The starting design is an antibody Fv that sits mainly against strands of hydroxyisourate hydrolase from Rhodobacterales. All structures here are modeled, and every binding outcome is a prediction drawn from them rather than a measurement.

Target: MESKTIRFSIHILDGTTGEHAGGVPVELHRVGAHGGREFLSHCVTDTGGRAAVELPACTRLDVVIQSGARFAGNAPAAVTTQAVTLHVALPDGARGVHLPTVIAPNCSSLCWLEAGT

Starting design: VH: QVQLVQSGAEVKKPGASVKVSCKASGYTSTYILFHWVRQAPGQGLEWMGTIFLNNVLTNYAQKFQGRVSMTRDTSTSTVYMELSSLRYEDTAVYYCARDTYIYDEEYGVTRLIAAAYWGQGTLVTVSS VL: QSVLTQPASVSGSPGQSITISCTGTSSDVGSLGNVSWYQQHPGKAPKLMIYEVSKRPSGVSSRFSGSKSGNTASLTISGLQAEDEADYYCFSLLGFSYGVFGGGTKLTVL

Here is the predicted structure of the unmutated complex.
């Protein structure tokens, strides 16, 4: 029997420059019924601000975007957002999901997309 | 091919500090995680922490928190590990290791392979 | 804190298959979906043998295979050869903030 897998992809833009946000670490964790996390995978965005990984089937996922890693090297930055966590329920039968994201030192904007075909 | 070349062996007294370098050469991605790992004589591998070459994210094993500092120089593709307040038990070979990517055409994803390449190791001896 | 547990030693004769286990707790290291295996000969740096539980990098013999069941990952070496005598370590990286090696297993080829 083949195990189902899900393709997770992300595209991150730098909200301060409008450029692709490369080098942003992203972690993916399965979330159990009791709220505990099980590490599934990680990735780092490329120069185009993109990354993609294969995930095992799961129903609840935490996506942890380490956005502070991009901004924390600035002079005494008022970088208050160190990471953004998105807790999602994955639809049964989903084959691909995409997370377009904008990050900035103190805010973020994201949208969860289920890829069709 | 990716090659990691570390600085030479060092002899230090207790209480001193040591700084080990690891220079990446060949075609090296700028968005790659490096690991520092040590091995005391006759002992197993011990993870010390991680540093990115191209950002400021560093993470240290709790055991070394407060004594270890990892830094980088992106212009030379070099990462550094500095261990302070050295003790006799810090005598070990210190390795740097680097992740890599491989493209999986079957699933259309890039897989991140932990510690795929290793430096040659740097012996640090702490003795009076 | 979670630890990856390996047997201290295993042995086998040339031509046999042997298996080295790596067991973690379910609460910290999860299903071990991101386990790597490293071979280390005396005086040498470790060499990656298996990544992501069961995948072989280019240049590693198909005699090496990996698997998992529950909280236990396994490295299997078939067709054991004298050159396989080495120390073997499992490793799990949990995101970017926590890495852990198993204690290592010395493989002796009799």
């Amino acid at each position: 029997m083949e195990s189902k897998t899900i393709r997770f992809s992300i595209h991150i833009l730098d909200g301060t420059t409008g450029e692709h946000a490369g080098g942003v670490p992203v972690e993916l964790h399965r979330v159990g019924a009791h709220g505990g996390r099980e590490f599934l995978s990680h990735c780092v965005t490329d120069t185009g601000g993109r990354a993609a990984v294969e995930l095992p089937a799961c129903t609840r996922l935490d996506v942890v975007i380490q956005s502070g890693a991009r901004f924390a090297g600035n002079a005494p930055a008022a970088v208050t957002t160190q990471a953004v966590t998105l807790h999602v329920a994955l639809p049964d039968g989903a084959r691909g999901v995409h997370l377009p994201t904008v990050i900035a030192p103190n805010c973020s904007s994201l949208c969860w997309l289920e890829a069709g075909t | 091919q990716v090659q990691l070349v570390q600085s030479g062996a060092e002899v230090k007294k207790p209480g001193a500090s040591v700084k080990v370098s690891c220079k990446a050469s060949g075609y090296t991605s700028t968005y790659i995680l490096f690991h520092w790992v040590r091995q005391a004589p006759g002992q197993g591998l011990e993870w010390m922490g991680t540093i990115f070459l191209n950002n400021v994210l560093t993470n240290y094993a709790q055991k070394f928190q407060g004594r270890v500092s990892m830094t980088r120089d992106t212009s030379t593709s070099t990462v550094y590990m500095e261990l302070s307040s050295l003790r006799y038990e810090d005598t070990a070979v210190y390795y740097c290791a680097r992740d890599t990517y491989i493209y999986d055409e079957e699933y259309g994803v890039t897989r991140l392979i932990a510690a795929a390449y290793w430096g040659q190791g740097t012996l640090v001896t702490v003795s009076s | 804190q979670s630890v990856l547990t390996q047997p201290a030693s295993v042995s086998g004769s040339p031509g046999q298959s042997i298996t080295i286990s790596c067991t973690g707790t379910s609460s910290d290291v999860g299903s071990l979906g991101n386990v790597s295996w490293y071979q280390q000969h005396p005086g040498k740096a470790p060499k990656l043998m298996i990544y992501e539980v069961s995948k072989r990098p280019s240049g590693v013999s198909s005699r090496f295979s990996g698997s998992k069941s529950g909280n236990t990952a396994s490295l299997t070496i078939s067709g054991l050869q004298a050159e396989d005598e080495a120390d073997y370590y499992c490793f799990s990286l949990l995101g970017f903030s926590y890495g852990v090696f198993g204690g290592g297993t010395k493989l002796t080829v009799l």

Numbering is sequential along each chain. CDR-H1 and CDR-H2 cover the patch around target G23, P25 and V44. CDR-H3 pairs backbones with target A52 and forms a salt bridge with E54, while the light chain meets target E27, E38, F39 and H42.

## Design 1

With heavy-chain F52M+L57F+Y101K, predicted binding ends up better, and this design becomes the parent. Heavy-chain M52 trades target P25 for G23, F57 covers target P25 and now A69, and K101 makes no steady contact. Heavy-chain V56 gains a backbone hydrogen bond to target A69. CDR-H2 may fit more snugly, though no mutation is tested alone.

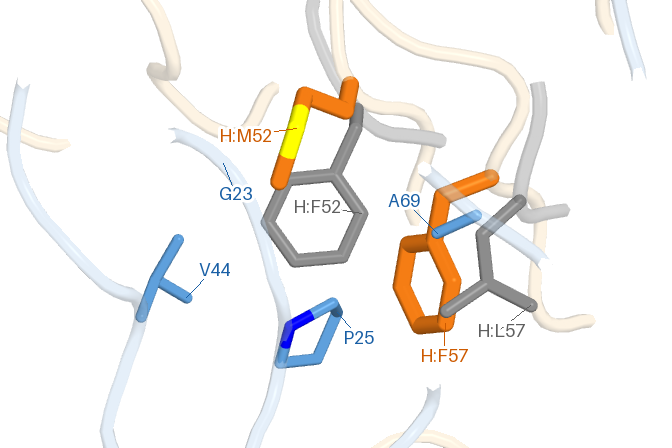
Heavy-chain F52M+L57F, with old side chains gray, new ones orange, and target G23, P25, V44 and A69 blue. Throughout, dashed lines are the polar contacts of just the one model drawn; the text follows the consensus of the predictions, so the two can differ.

## Design 2

The predicted effect of heavy-chain M52F+Y107R+V109A with light-chain S27Y is strongly detrimental. No reliable pose emerges to explain it. In the parent, heavy-chain Y107 and V109 both rest against target A52, so lost packing there is one possibility.

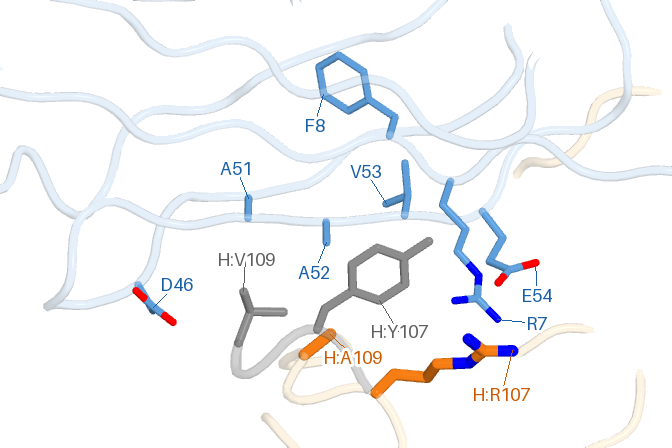
Heavy-chain Y107R+V109A, overlaid on the parent's pose, near target R7, A52 and E54.

## Design 3

Heavy-chain V109M+T110W with light-chain S27A is predicted to weaken binding greatly. The pose shifts, and heavy-chain M109 reaches target R7, V53 and E54. Heavy-chain W110 loses threonine's backbone hydrogen bond to target D46 and only grazes A52, suggesting that its bulk fits poorly.

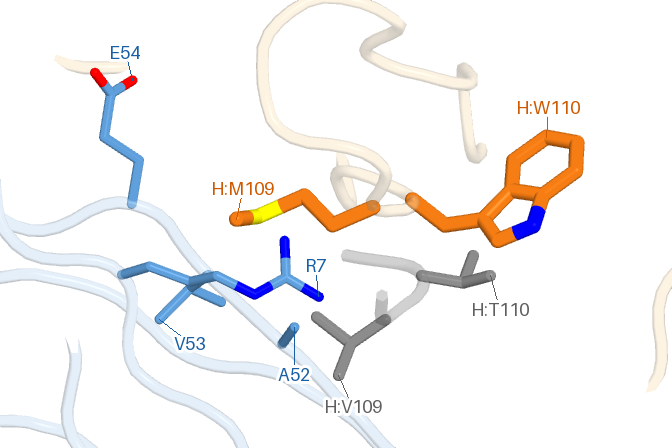
Heavy-chain V109M+T110W near target R7, A52 and E54, with the parent overlaid on the new pose.

## Design 4

The binder bearing heavy-chain I102V+Y107R and light-chain G33N+F96L performs like the parent in the model and is not kept. In a shifted pose, heavy-chain R107 forms a salt bridge with target E54, and light-chain N33 hydrogen-bonds to target E38 and F39. Light-chain L96 loses target V44, so gains and losses may cancel.

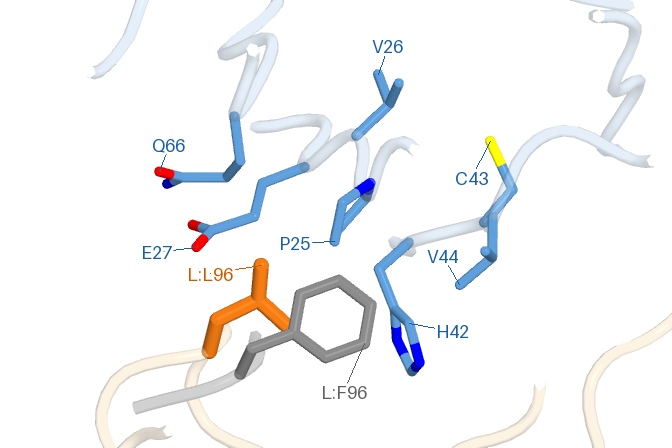
Light-chain F96L beside target P25, E27, H42 and V44.

## Design 5

Per the model, light-chain G33N+L93M probably boosts affinity, and both mutations carry forward. Light-chain M93 lies against target H42 as leucine did, and N33, like glycine, has no steady contact. The contacts do not explain the gain.

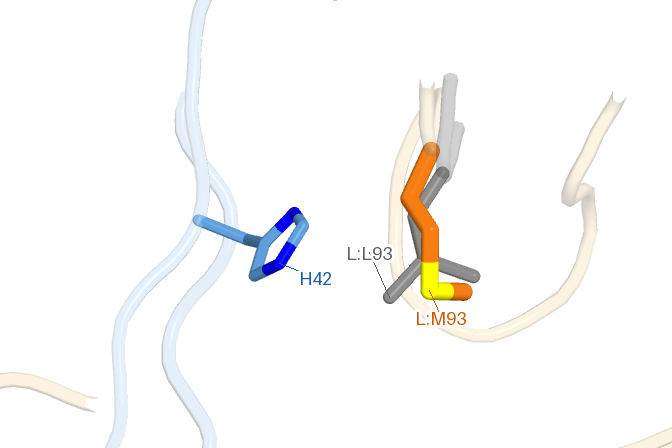
Light-chain L93M beside target H42.

## Design 6

With heavy-chain Y31F and light-chain N34P+L94F, predicted binding ends up worse. Both phenylalanines keep their predecessors' contacts, while light-chain P34 loses a faint touch on target H42. Proline may constrain CDR-L1 unfavorably, but its effect is not isolated.

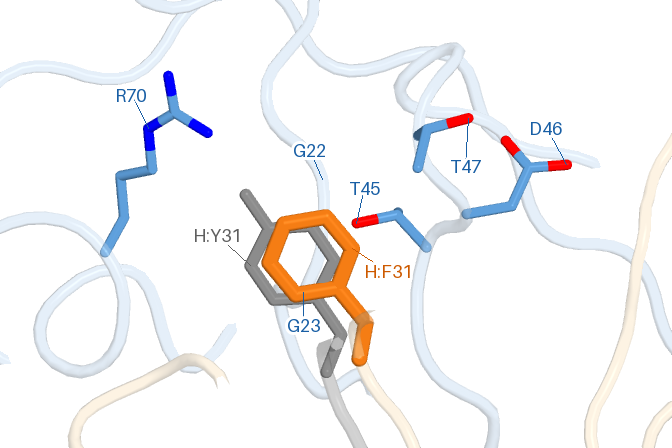
Heavy-chain Y31F near target G22, G23 and T47.

## Design 7

The computed effect of heavy-chain N55V+F57M+T110Y with light-chain S26M is severely detrimental, and the binder cannot be placed with confidence. Valine cannot reproduce the side-chain hydrogen bond from heavy-chain N55 to target G23, and heavy-chain 110 again receives a bulky ring. Either could contribute.

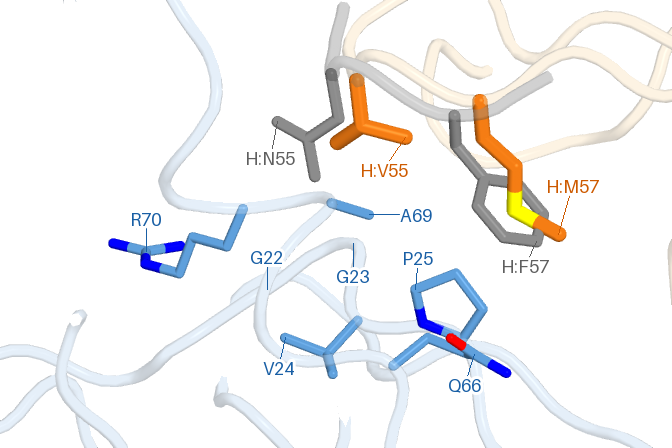
Heavy-chain N55V+F57M near target G23, P25, Q66 and A69.

## Design 8

Heavy-chain N55R+V56D with light-chain F96L is predicted to weaken binding sharply. As the pose shifts, heavy-chain R55 hydrogen-bonds to target G22 instead of G23, and light-chain L96 loses target P25 and V44. Heavy-chain D56 gives up the backbone bond to target A69 and most contact with A72; a carboxylate plausibly suits these alanines poorly.

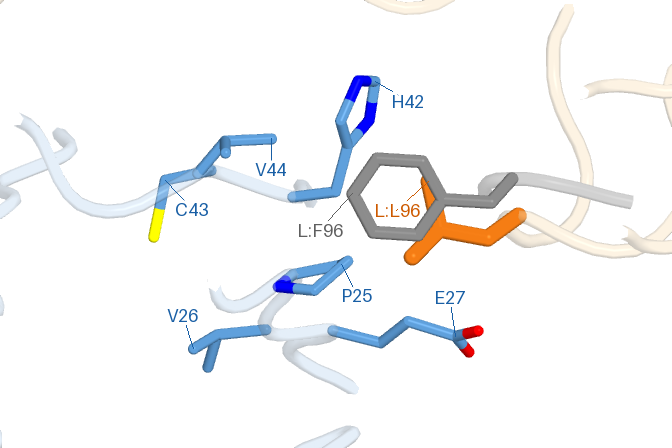
Light-chain F96L near target P25, E27, H42 and V44.

## Design 9

The binder bearing heavy-chain M52W and light-chain S31W falls far below the parent in the model, with no trustworthy pose. In the parent, heavy-chain M52 sits against target G23 and V44, and light-chain S31 skims target E38 through L40 and P56. Either site may lack room for tryptophan.

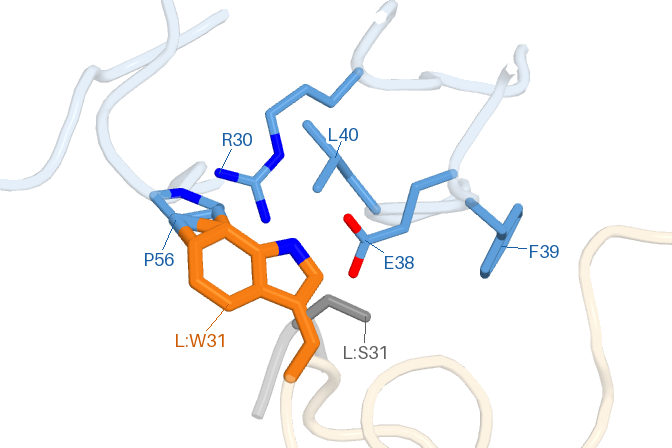
Light-chain S31W near target E38, F39, L40 and P56.

## Design 10

Per the model, heavy-chain Y31H+N55A+Y107F with light-chain S27R probably lowers affinity. Heavy-chain H31 loses target T47, while A55 and F107 lose hydrogen bonds to target G23 and E54, respectively. A new backbone bond from heavy-chain F107 to target R7 apparently does not compensate.

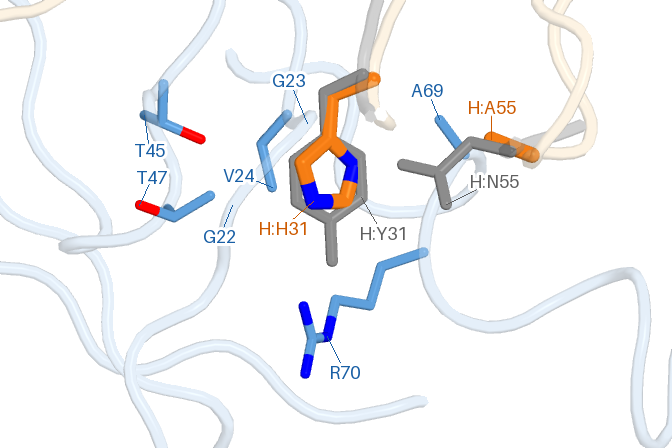
Heavy-chain Y31H+N55A near target G22, G23, T47 and A69.

## Design 11

With heavy-chain Y31F+N55R+L112Y+A114L, predicted binding ends up better, making this the parent. The pose shifts. Where leucine simply leaned on target V44, heavy-chain Y112 hydrogen-bonds to that residue's backbone and contacts target C43 and V53. Heavy-chain F31 adds target D46, and R55 bonds to the target G22 backbone despite the like charge of nearby target R70. Heavy-chain L114 only brushes target H42. Tyrosine's reach and hydroxyl may help, but the gain belongs to the whole set.

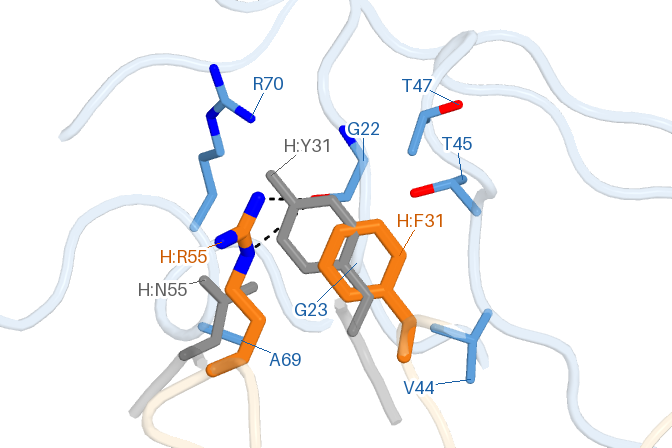
Heavy-chain Y31F+N55R near target G22, G23, T47 and R70.

## Design 12

The modeled effect of heavy-chain F31N+R55A+Y107F+L114Y is strongly detrimental. Heavy-chain N31 and A55 both leave target G22 and G23, touching V44 and A69 instead. Uncovering that glycine patch may outweigh the new hydrogen bond from heavy-chain Y114 to target H42.

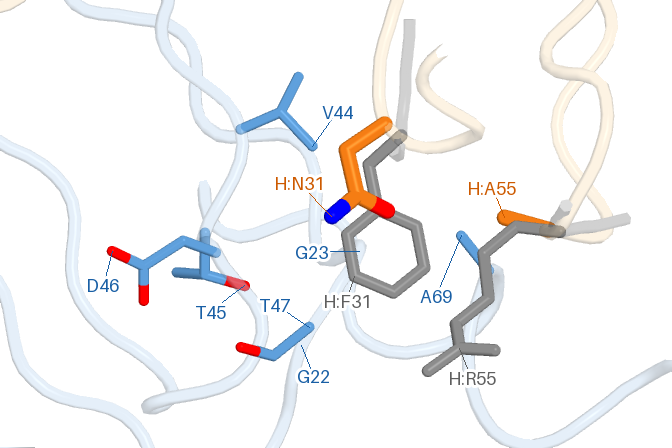
Heavy-chain F31N+R55A near target G22, G23, V44 and A69.

## Design 13

Light-chain G30D+L94F+G95D+F96W is predicted to weaken binding. Light-chain W96 retains broad contact, but D95 brings a negative charge close to target E27, a likely repulsion. Heavy-chain Y112 also loses its hydrogen bond to target V44, although heavy-chain K101 gains one there.

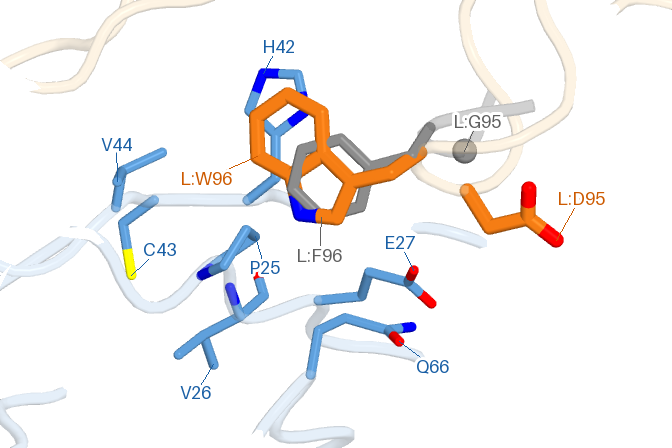
Light-chain G95D+F96W near target P25, E27 and H42.

## Design 14

The binder bearing heavy-chain F31H and light-chain F96H greatly underperforms the parent in the model, and its pose is uncertain. In the parent, heavy-chain F31 covers the target's glycine patch and light-chain F96 spans target P25 through E27, H42 and Q66. Smaller, more polar histidine may replace such packing poorly.

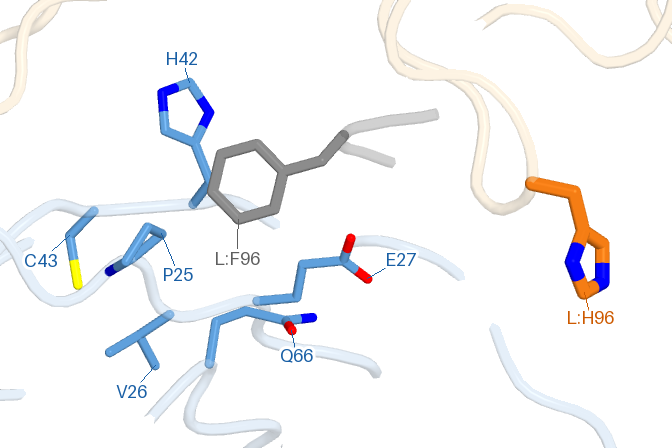
Light-chain F96H, overlaid on the parent's pose, near target P25, E27 and H42.

## Design 15

Per the model, heavy-chain R55G+Y107R+T110I+Y112H probably lowers affinity by a wide margin. Heavy-chain G55 has no steady contact, and neighboring V56 and F57 lose packing. Heavy-chain H112 loses target V53 and the bond to V44. These losses seem to dominate, although heavy-chain R107 gains a salt bridge to target E54 and I110 keeps its backbone pairing.

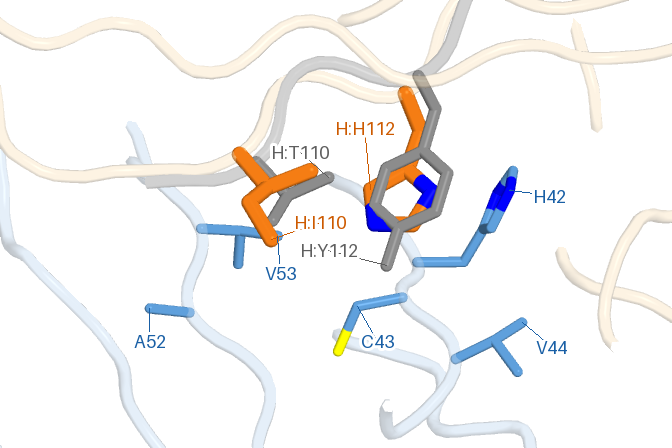
Heavy-chain T110I+Y112H near target C43, V44, A52 and V53.

## Design 16

With heavy-chain S29Q+T58I and light-chain L94F, predicted binding ends up about the same, and the parent stays. Neither heavy-chain position makes steady contact before or after, and light-chain 94 still only grazes target F39, consistent with peripheral roles.

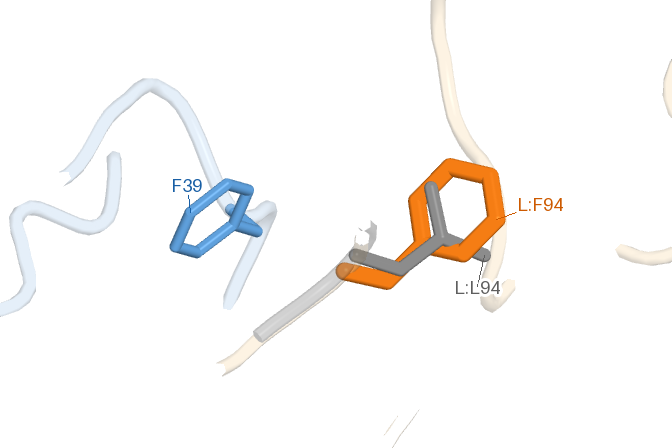
Light-chain L94F beside target F39.

## Design 17

The predicted effect of light-chain N33Y+G95Q+F96Y is severely detrimental. Light-chain Y33 stays on target P56, while Q95 and Y96 now meet target R37. Light-chain Y96 keeps its backbone bond to target E27 but abandons the surface around P25 and H42, possibly the main cost.

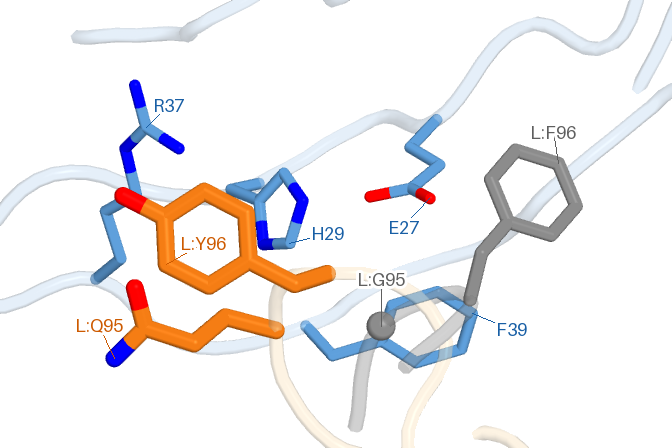
Light-chain G95Q+F96Y near target E27, H29 and R37, with the parent overlaid on the new pose.

## The final design

Design 11 is the best overall, with a confidently modeled interface and far better predicted binding than the start. It carries heavy-chain Y31F+F52M+N55R+L57F+Y101K+L112Y+A114L and light-chain G33N+L93M.

Final design: VH: QVQLVQSGAEVKKPGASVKVSCKASGYTSTFILFHWVRQAPGQGLEWMGTIMLNRVFTNYAQKFQGRVSMTRDTSTSTVYMELSSLRYEDTAVYYCARDTKIYDEEYGVTRYILAAYWGQGTLVTVSS VL: QSVLTQPASVSGSPGQSITISCTGTSSDVGSLNNVSWYQQHPGKAPKLMIYEVSKRPSGVSSRFSGSKSGNTASLTISGLQAEDEADYYCFSMLGFSYGVFGGGTKLTVL

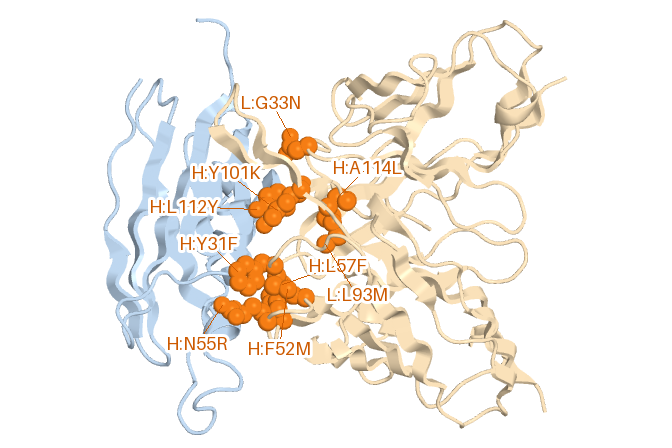
The final complex, with the target pale blue, the binder pale orange, and side chains that differ from the start as orange spheres.

## What the predictions favor

Mutations always come in groups here, so these preferences are inferences. Over target G22 and G23, the predictions favor phenylalanine or tyrosine at heavy-chain 31 and a hydrogen-bond donor, asparagine or arginine, at heavy-chain 55. Glycines leave backbone accessible to both flat rings and donors. Nonpolar heavy-chain M52, V56 and F57 suit the neighboring target V44, A72, P25 and A69.

In CDR-H3, the favored arrangement has heavy-chain G108 and T110 bonding through their backbones to target R7 and A52, with V109 packed alongside. Heavy-chain R111 pairs with target E54, and heavy-chain Y112 reaches the target V44 backbone. Light-chain 96 needs a hydrophobic side chain over target P25 and H42: phenylalanine is retained, and leucine is tolerated in one combination.

The predictions disfavor combinations that put histidine or asparagine at heavy-chain 31, remove the donor at heavy-chain 55, place large rings at heavy-chain 110, or introduce aspartate at heavy-chain 56 or light-chain 95.